The target is a negative transcriptional regulator of the PaiB family, from Pseudomonadota. Its site consists of helices and adjoining loops, where small and nonpolar residues lie among charged ones.

Target sequence: MLYTKPYFAPHADDEIFDVVGRVVMGTLITPHQQGVAISHPIFMADRKRNRLISHVAVGNDHAALIRRGMPSVAVLMDTGSYISSSWYPAAPMRDSAPTWNFIVVHFHGRPEVISAAATAKHLSDLVTHMEKDREKAWEMGELGPEGLERRLPNILGYELPIEKVESRFKLGQDERRRDMLAAEEKLRGEGKAELAQRMAQYRPEE

Starting design, an 81-residue minibinder: GRSITIDLSGGVSDPLEVDYDLGNFTITIRADTLSEVIAVLMKLAAIKRKLSPEQREAALERLERRLRRGGAKITSEDDDD

This is the structural model for those sequences.
Amino acid sequence: MLYTKPYFAPHADDEIFDVVGRVVMGTLITPHQQGVAISHPIFMADRKRNRLISHVAVGNDHAALIRRGMPSVAVLMDTGSYISSSWYPAAPMRDSAPTWNFIVVHFHGRPEVISAAATAKHLSDLVTHMEKDREKAWEMGELGPEGLERRLPNILGYELPIEKVESRFKLGQDERRRDMLAAEEKLRGEGKAELAQRMAQYRPEE
Amino acid sequence: GRSITIDLSGGVSDPLEVDYDLGNFTITIRADTLSEVIAVLMKLAAIKRKLSPEQREAALERLERRLRRGGAKITSEDDDD
Repeated sequence: MLYTKPYFAPHADDEIFDVVGRVVMGTLITPHQQGVAISHPIFMADRKRNRLISHVAVGNDHAALIRRGMPSVAVLMDTGSYISSSWYPAAPMRDSAPTWNFIVVHFHGRPEVISAAATAKHLSDLVTHMEKDREKAWEMGELGPEGLERRLPNILGYELPIEKVESRFKLGQDERRRDMLAAEEKLRGEGKAELAQRMAQYRPEE
Repeated sequence: GRSITIDLSGGVSDPLEVDYDLGNFTITIRADTLSEVIAVLMKLAAIKRKLSPEQREAALERLERRLRRGGAKITSEDDDD
């Protein structure tokens, strides 16, 4: 179970799936009788079908557990940043402890293997997503149809139907407003503007 | 939106099938071989990446005509709005 609090809840379900598209590389965890399989695949979301879509190498020991549909957790974590108490106003005092702000989502489900055709579509969608903002973007079609076809036997595509979601949007909601406003300003100066923007978005109204 | 099926299969009982989302169009690709599926996927992906939503319908119609000349069966249905 993910440790969280009600005030760390996302404002809308859309924001949970936005984490998938932003982070892309996650962690797949599958407990089994002899231990725990852990892999770091990429994930795409299909919101209409309430599924994650992913793949692993067929040579990965995790692949056998995926084929068996073993209960698994996909973890998508937007790492965020350390929040230094040195950023807080010194008066009357700086008595708030430093912390990390971050976003994490756990998707629980039983993986389902997909066809080679569906795997090809998944890989094309992934490349399109990752290349969408690049100048002279690379296209999957540059491999040619035989290039992708030759690679597909080494790839196990799967979906994760989402049975349960847990999330923690830890963004300073429980901290003093003046401290978080100061932290947001410092984060922008340190190249962490996206985190600062999310902190501002989640700041409670007075 | 519109649903379009591009069927390159020879009528086999279990052809390969995949859906592709092209904005207002959902394209179902049906074919006998993986090579055929991938070839169409690549063309659809190029249309999606290179063309604005407004340009995609014309490009899709050109692709459909080419595939139809090659023997594909192409059907379409409008989705309920």

All structures and binding outcomes here are predicted by computation, not measured. Each candidate is made from, and compared with, the working design, meaning the best one so far.

## Candidate 1

Problem: In the binder's first helix, Ile38 rests against target Leu148 and Glu149, and Met42 against target Met140, Gly141 and Leu148. What follows from Ile38→Thr with Met42→Ile?

Solution: The candidate is a poorer predicted binder and is set aside. The model finds no reliable placement for it. Both new side chains are shorter and may cover this patch less well, but their effects cannot be separated here.

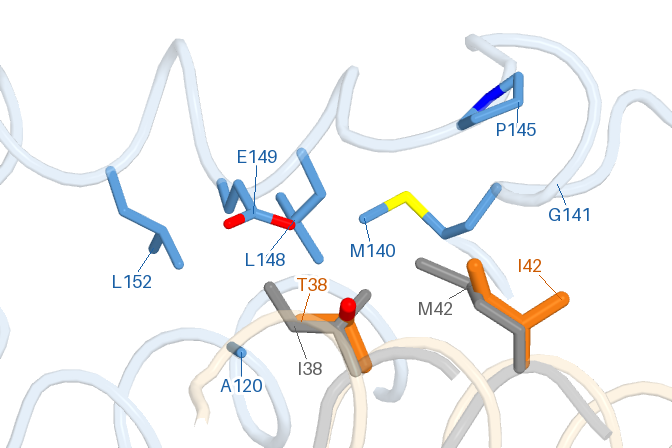
Ile38→Thr and Met42→Ile, with old side chains gray, new ones orange, and target residues including Met140, Leu148 and Glu149 blue. Each close-up shows one of several predicted models, with close polar atoms joined by dashes; the text goes by what most predictions agree on, which may be fewer bonds.

## Candidate 2

Problem: Binder Ser13 lies in a loop and makes no lasting contact with the target. Does Ser13→Ala matter?

Solution: Predicted binding is essentially unchanged, and serine stays. Alanine also makes no lasting contact, so the lost hydroxyl probably had no role at the interface.

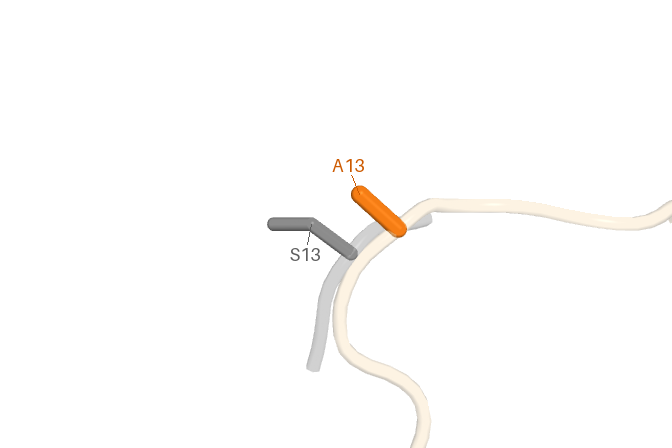
Ser13→Ala, with no target residue near enough to draw.

## Candidate 3

Problem: On the binder's first helix, Leu41 meets target Ala120 and Lys121, while Lys50 forms a salt bridge with target Glu139. How do Leu41→Gln and Lys50→Asn fare?

Solution: The modelled interface deteriorates, so neither is kept. No dependable bound arrangement emerges. One substitution makes a nonpolar contact polar and the other removes the charge from an ion pair; either could be responsible.

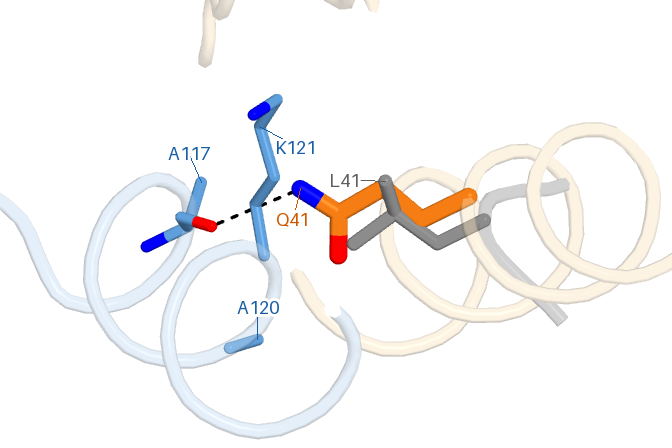
Leu41→Gln beside target Ala117, Ala120 and Lys121.

## Candidate 4

Problem: What does Ile38→Thr do alone, at the binder position that contacts target Leu148 and Glu149?

Solution: This candidate is less likely to bind, by the model, and isoleucine remains. Its placement is again uncertain, plausibly because threonine offers less nonpolar surface and brings a hydroxyl toward the target's leucine. This substitution could account for candidate 1, leaving the effect of Met42→Ile unknown.

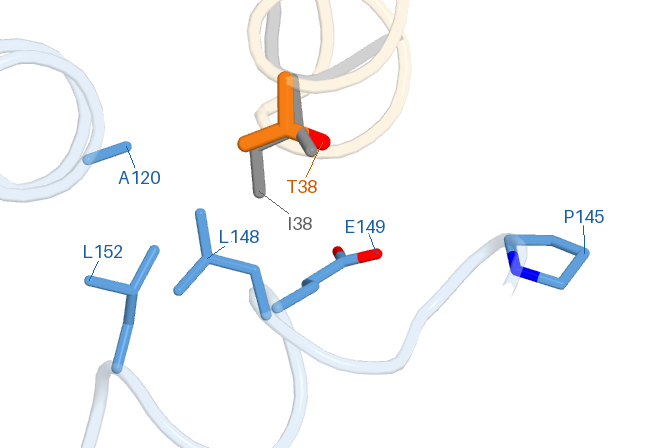
Ile38→Thr among target Ala120, Pro145, Leu148, Glu149 and Leu152.

## Candidate 5

Problem: Ser35, in the binder's first helix, only grazes target Glu149. What comes of Ser35→Arg?

Solution: The modelled interface improves, and this becomes the working design. Arg35 forms a salt bridge with target Glu149 and lies against Glu146, while binder Met42 gains contacts with target Gly144 and Pro145. A long, positive side chain apparently reaches an acidic patch that serine could hardly use.

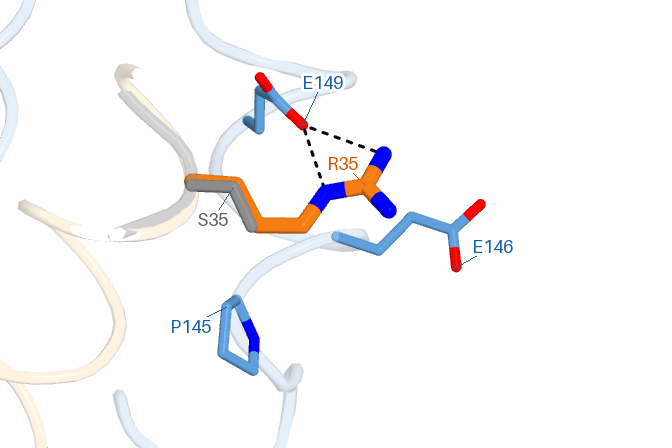
Ser35→Arg near target Pro145, Glu146 and Glu149.

## Candidate 6

Problem: In the same binder helix, Leu34 contacts target Ala116, Ala117, Glu149 and Leu152, and Ile38 now meets target Pro145, Leu148 and Glu149. What happens with Leu34→Lys and Ile38→Asn?

Solution: The result is a far poorer predicted binder and is discarded. The model cannot settle on a complex. Putting a charge and an amide in place of two hydrophobic side chains probably disrupts packing, though each one's share is unclear.

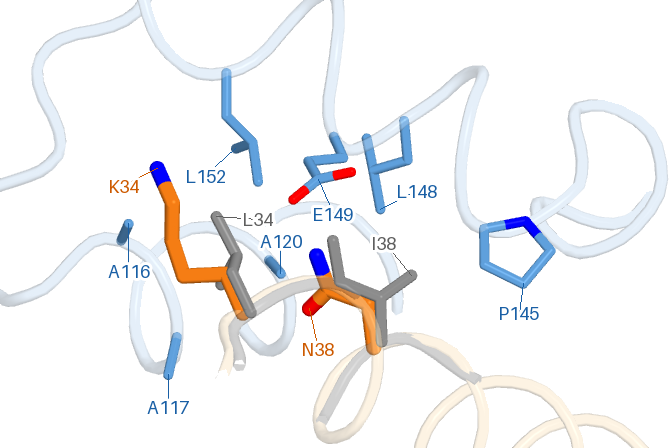
Leu34→Lys and Ile38→Asn, overlaid on the earlier design's pose, near target Ala116, Ala117, Leu148 and Leu152.

## Candidate 7

Problem: Binder Ile38 touches the target's acidic Glu149 as well as Pro145 and Leu148. How does Ile38→Lys compare?

Solution: It is far inferior by the score, so the working design stands. No trustworthy placement is found. The cost of burying a charge beside proline and leucine likely outweighs any attraction to the glutamate.

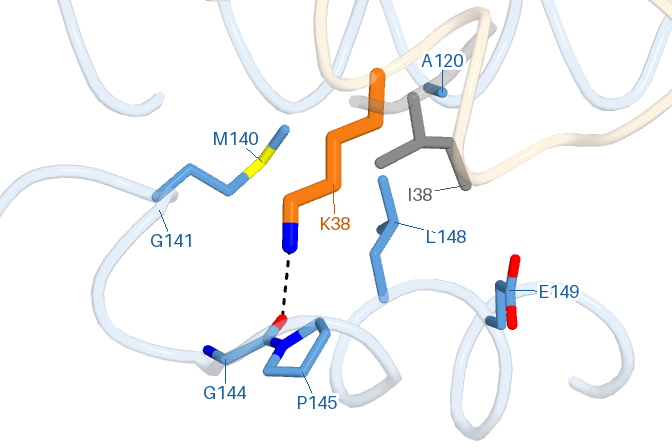
Ile38→Lys with target residues including Met140, Pro145, Leu148 and Glu149.

## Candidate 8

Problem: Binder Lys50 pairs with target Glu139, whereas Lys73, in the binder's fourth strand, has no persistent target contact. What is the effect of Lys50→Arg and Lys73→Arg?

Solution: The candidate is about level by the score, and both lysines stay. Arg50 keeps the salt bridge and Arg73 finds no partner. Either positive side chain seems able to serve at position 50.

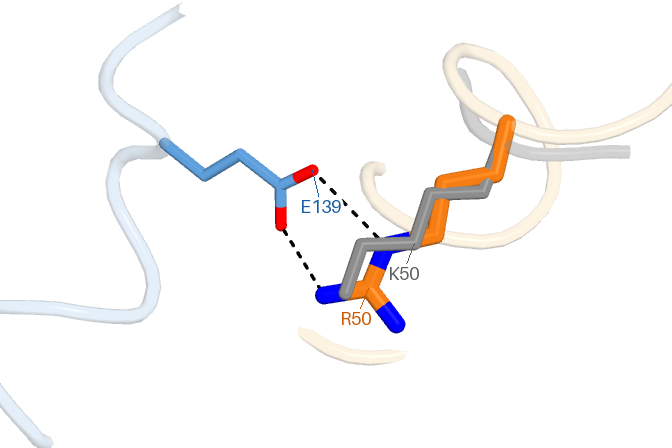
Lys50→Arg beside target Glu139.

## Candidate 9

Problem: Along the binder's first helix, Val37 sits on target Ala117, and Leu41 on target Ala120 and Lys121. What do Val37→Ile and Leu41→Asp bring?

Solution: The modelled interface deteriorates sharply, and both are dropped. The binder has no well-defined position. As with glutamine earlier, a polar group at position 41 may spoil nonpolar packing, even with a target lysine nearby. The added bulk at position 37 could also contribute.

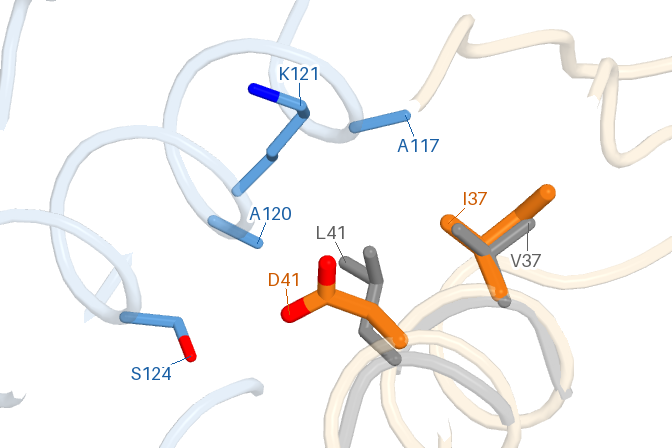
Leu41→Asp and Val37→Ile near target Ala117, Ala120, Lys121 and Ser124.

## Candidate 10

Problem: In the binder's second strand, Asp19 brushes target Lys121 and Tyr20 leans against it. How do Asp19→Gly and Tyr20→Phe turn out?

Solution: Binding is about as likely as before, by the model, and neither is adopted. Gly19 skims target Lys121, Phe20 lightly touches Lys121 and Asp125, and binder Arg35 gains contact with target Pro145. The aspartate side chain and tyrosine hydroxyl appear dispensable, although small effects might cancel.

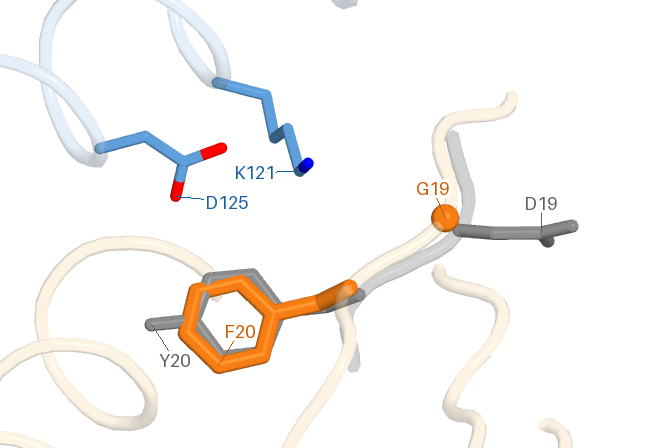
Tyr20→Phe and Asp19→Gly beside target Lys121 and Asp125.

## Candidate 11

Problem: Asn24 occupies a binder loop without consistently touching the target. What does Asn24→Arg do?

Solution: The modelled interface holds steady, and asparagine is retained. Arginine makes no consistent contact either, suggesting that added positive charge does little without a partner in reach.

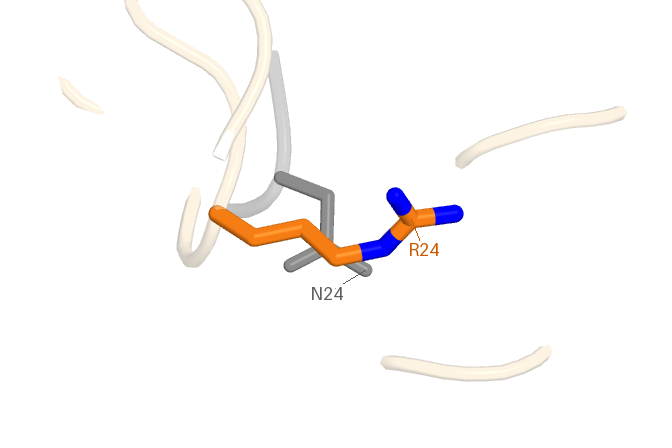
Asn24→Arg, with no target residue close enough to show.

## Candidate 12

Problem: Ala45, on the binder's first helix, makes glancing contact with target Ser124. What results from Ala45→His?

Solution: The candidate is much less likely to bind, by the model, so alanine stays. No convincing complex is predicted. The ring may be too large for the gap between the helices: light contact need not mean spare room.

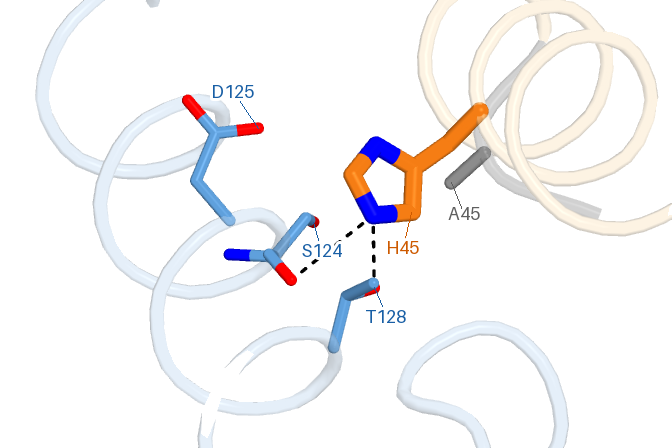
Ala45→His near target Ser124, Asp125 and Thr128.

## Candidate 13

Problem: Binder Ile38 lies against target Pro145, Leu148 and Glu149. How does the design respond to Ile38→Ala?

Solution: It becomes a much poorer predicted binder, and the substitution is rejected. Its position on the target is unresolved. Alanine adds no polarity, so size seems to matter too. Together with threonine, asparagine and lysine, it points to a need for nonpolar bulk here.

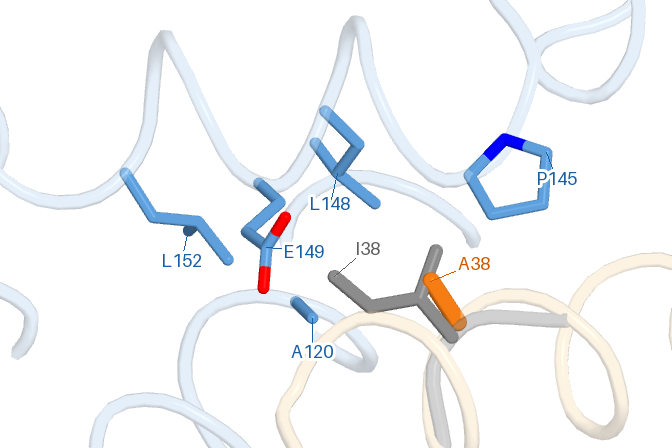
Ile38→Ala among target Ala120, Pro145, Leu148, Glu149 and Leu152.

## Candidate 14

Problem: Leu16, in the binder's second strand, has no regular target contact, while binder Met42 covers target Met140, Gly141, Gly144, Pro145 and Leu148. What follows from Leu16→Val and Met42→Phe?

Solution: This is a better predicted binder, and both substitutions enter the working design. Phe42 covers the same residues, Val16 just reaches target Ala117, and binder Arg35 gains contact with target Pro145. A flat, rigid ring may fit well over the backbone that the glycines leave exposed, but neither substitution is tested alone.

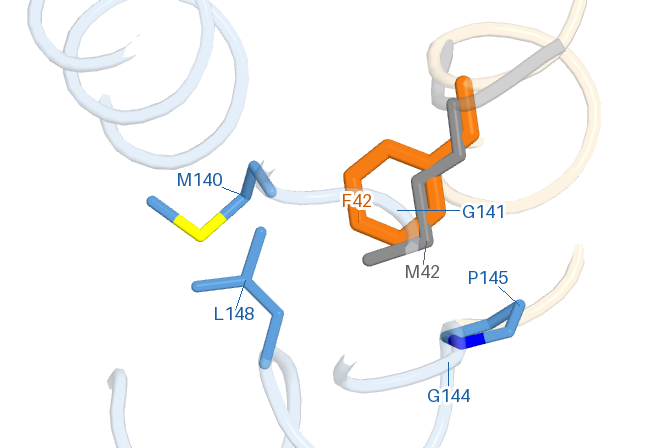
Met42→Phe against target Met140, Gly141, Gly144, Pro145 and Leu148.

## Candidate 15

Problem: Binder loop residue Asp32 has no sustained target contact. Arg49, in the binder's first helix, lies against target Glu139 and forms a salt bridge with it. How do Asp32→Lys and Arg49→Asn fare?

Solution: The candidate is superior by the score, and both are carried forward. Asn49 touches target Thr128 and hydrogen bonds to it, while Lys32 remains unengaged. The salt bridge from position 49 is gone, as is one between binder Asp21 and target Lys48. The short amide may suit Thr128, or the charge reversal at position 32 may act indirectly; the contacts do not settle which.

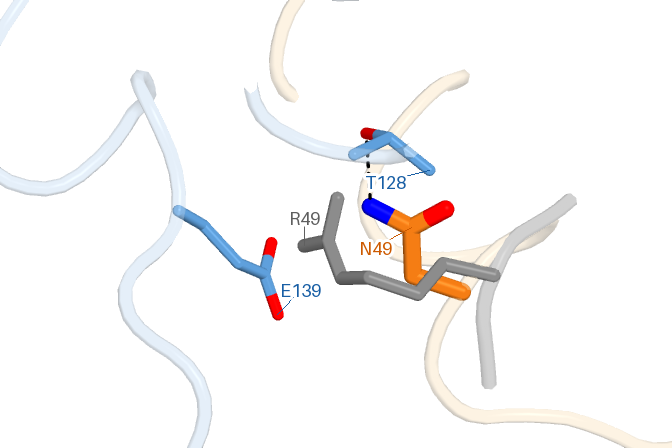
Arg49→Asn with target Thr128 and Glu139.

## Candidate 16

Problem: Binder Leu34 now contacts target Ala116, Ala117 and Glu149. What is the effect of Leu34→His?

Solution: The modelled interface deteriorates greatly, and leucine is kept. His34 still meets both target alanines but no longer Glu149, to which binder Arg35 gains a backbone hydrogen bond. These modest shifts hardly explain so large a drop. Histidine, like lysine earlier, may be too polar or poorly shaped for this spot.

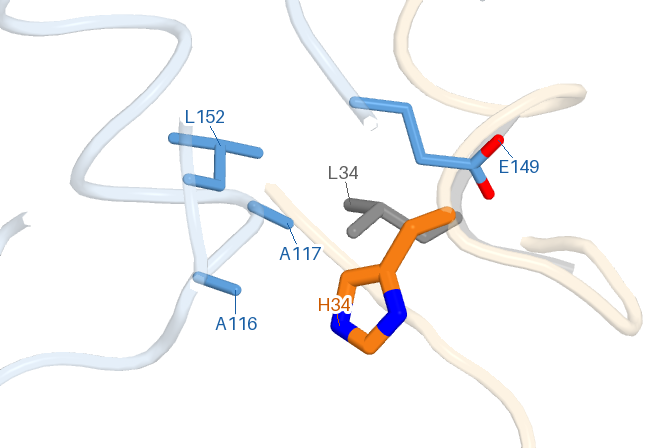
Leu34→His near target Ala116, Ala117, Glu149 and Leu152.

## The resulting design

Candidate 15 is the best overall and a far better predicted binder than the start. It carries Leu16→Val, Asp32→Lys, Ser35→Arg, Met42→Phe and Arg49→Asn, and its interface is modelled with confidence.

Final sequence: GRSITIDLSGGVSDPVEVDYDLGNFTITIRAKTLREVIAVLFKLAAIKNKLSPEQREAALERLERRLRRGGAKITSEDDDD

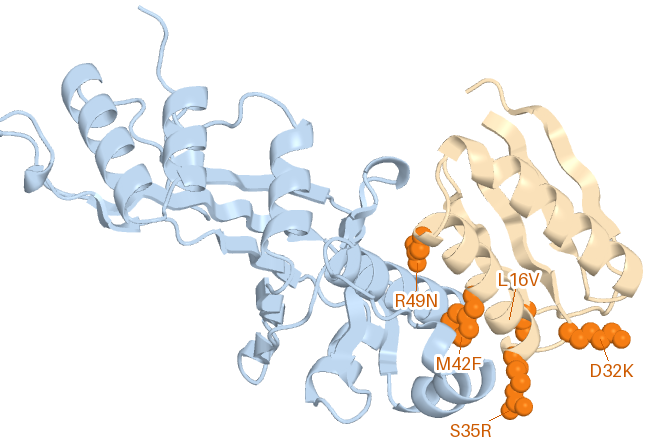
The whole final complex, with the target pale blue, the binder pale orange and side chains that differ from the start as orange spheres.

## What this target wants

The predictions favor a binder helix with a hydrophobic face. Leu34 covers target Ala116 and Ala117, Ile38 meets target Pro145 and Leu148, Leu41 lies on target Ala120 and Lys121, and Phe42 spans the patch around target Gly141 and Gly144. Single substitutions support the choices at 34 and 38, whereas the evidence at 41 and 42 comes from pairs. Binder Val18 and Tyr20 add contacts from a strand around target Lys121.

Around this face, the predictions favor polar side chains with specific partners: Arg35 for target Glu149, lysine or arginine at 50 for target Glu139, and possibly Asn49 for target Thr128. They argue against polar or charged residues at 34, 38 and probably 41, against shrinking Ile38, and against a side chain as bulky as histidine at 45.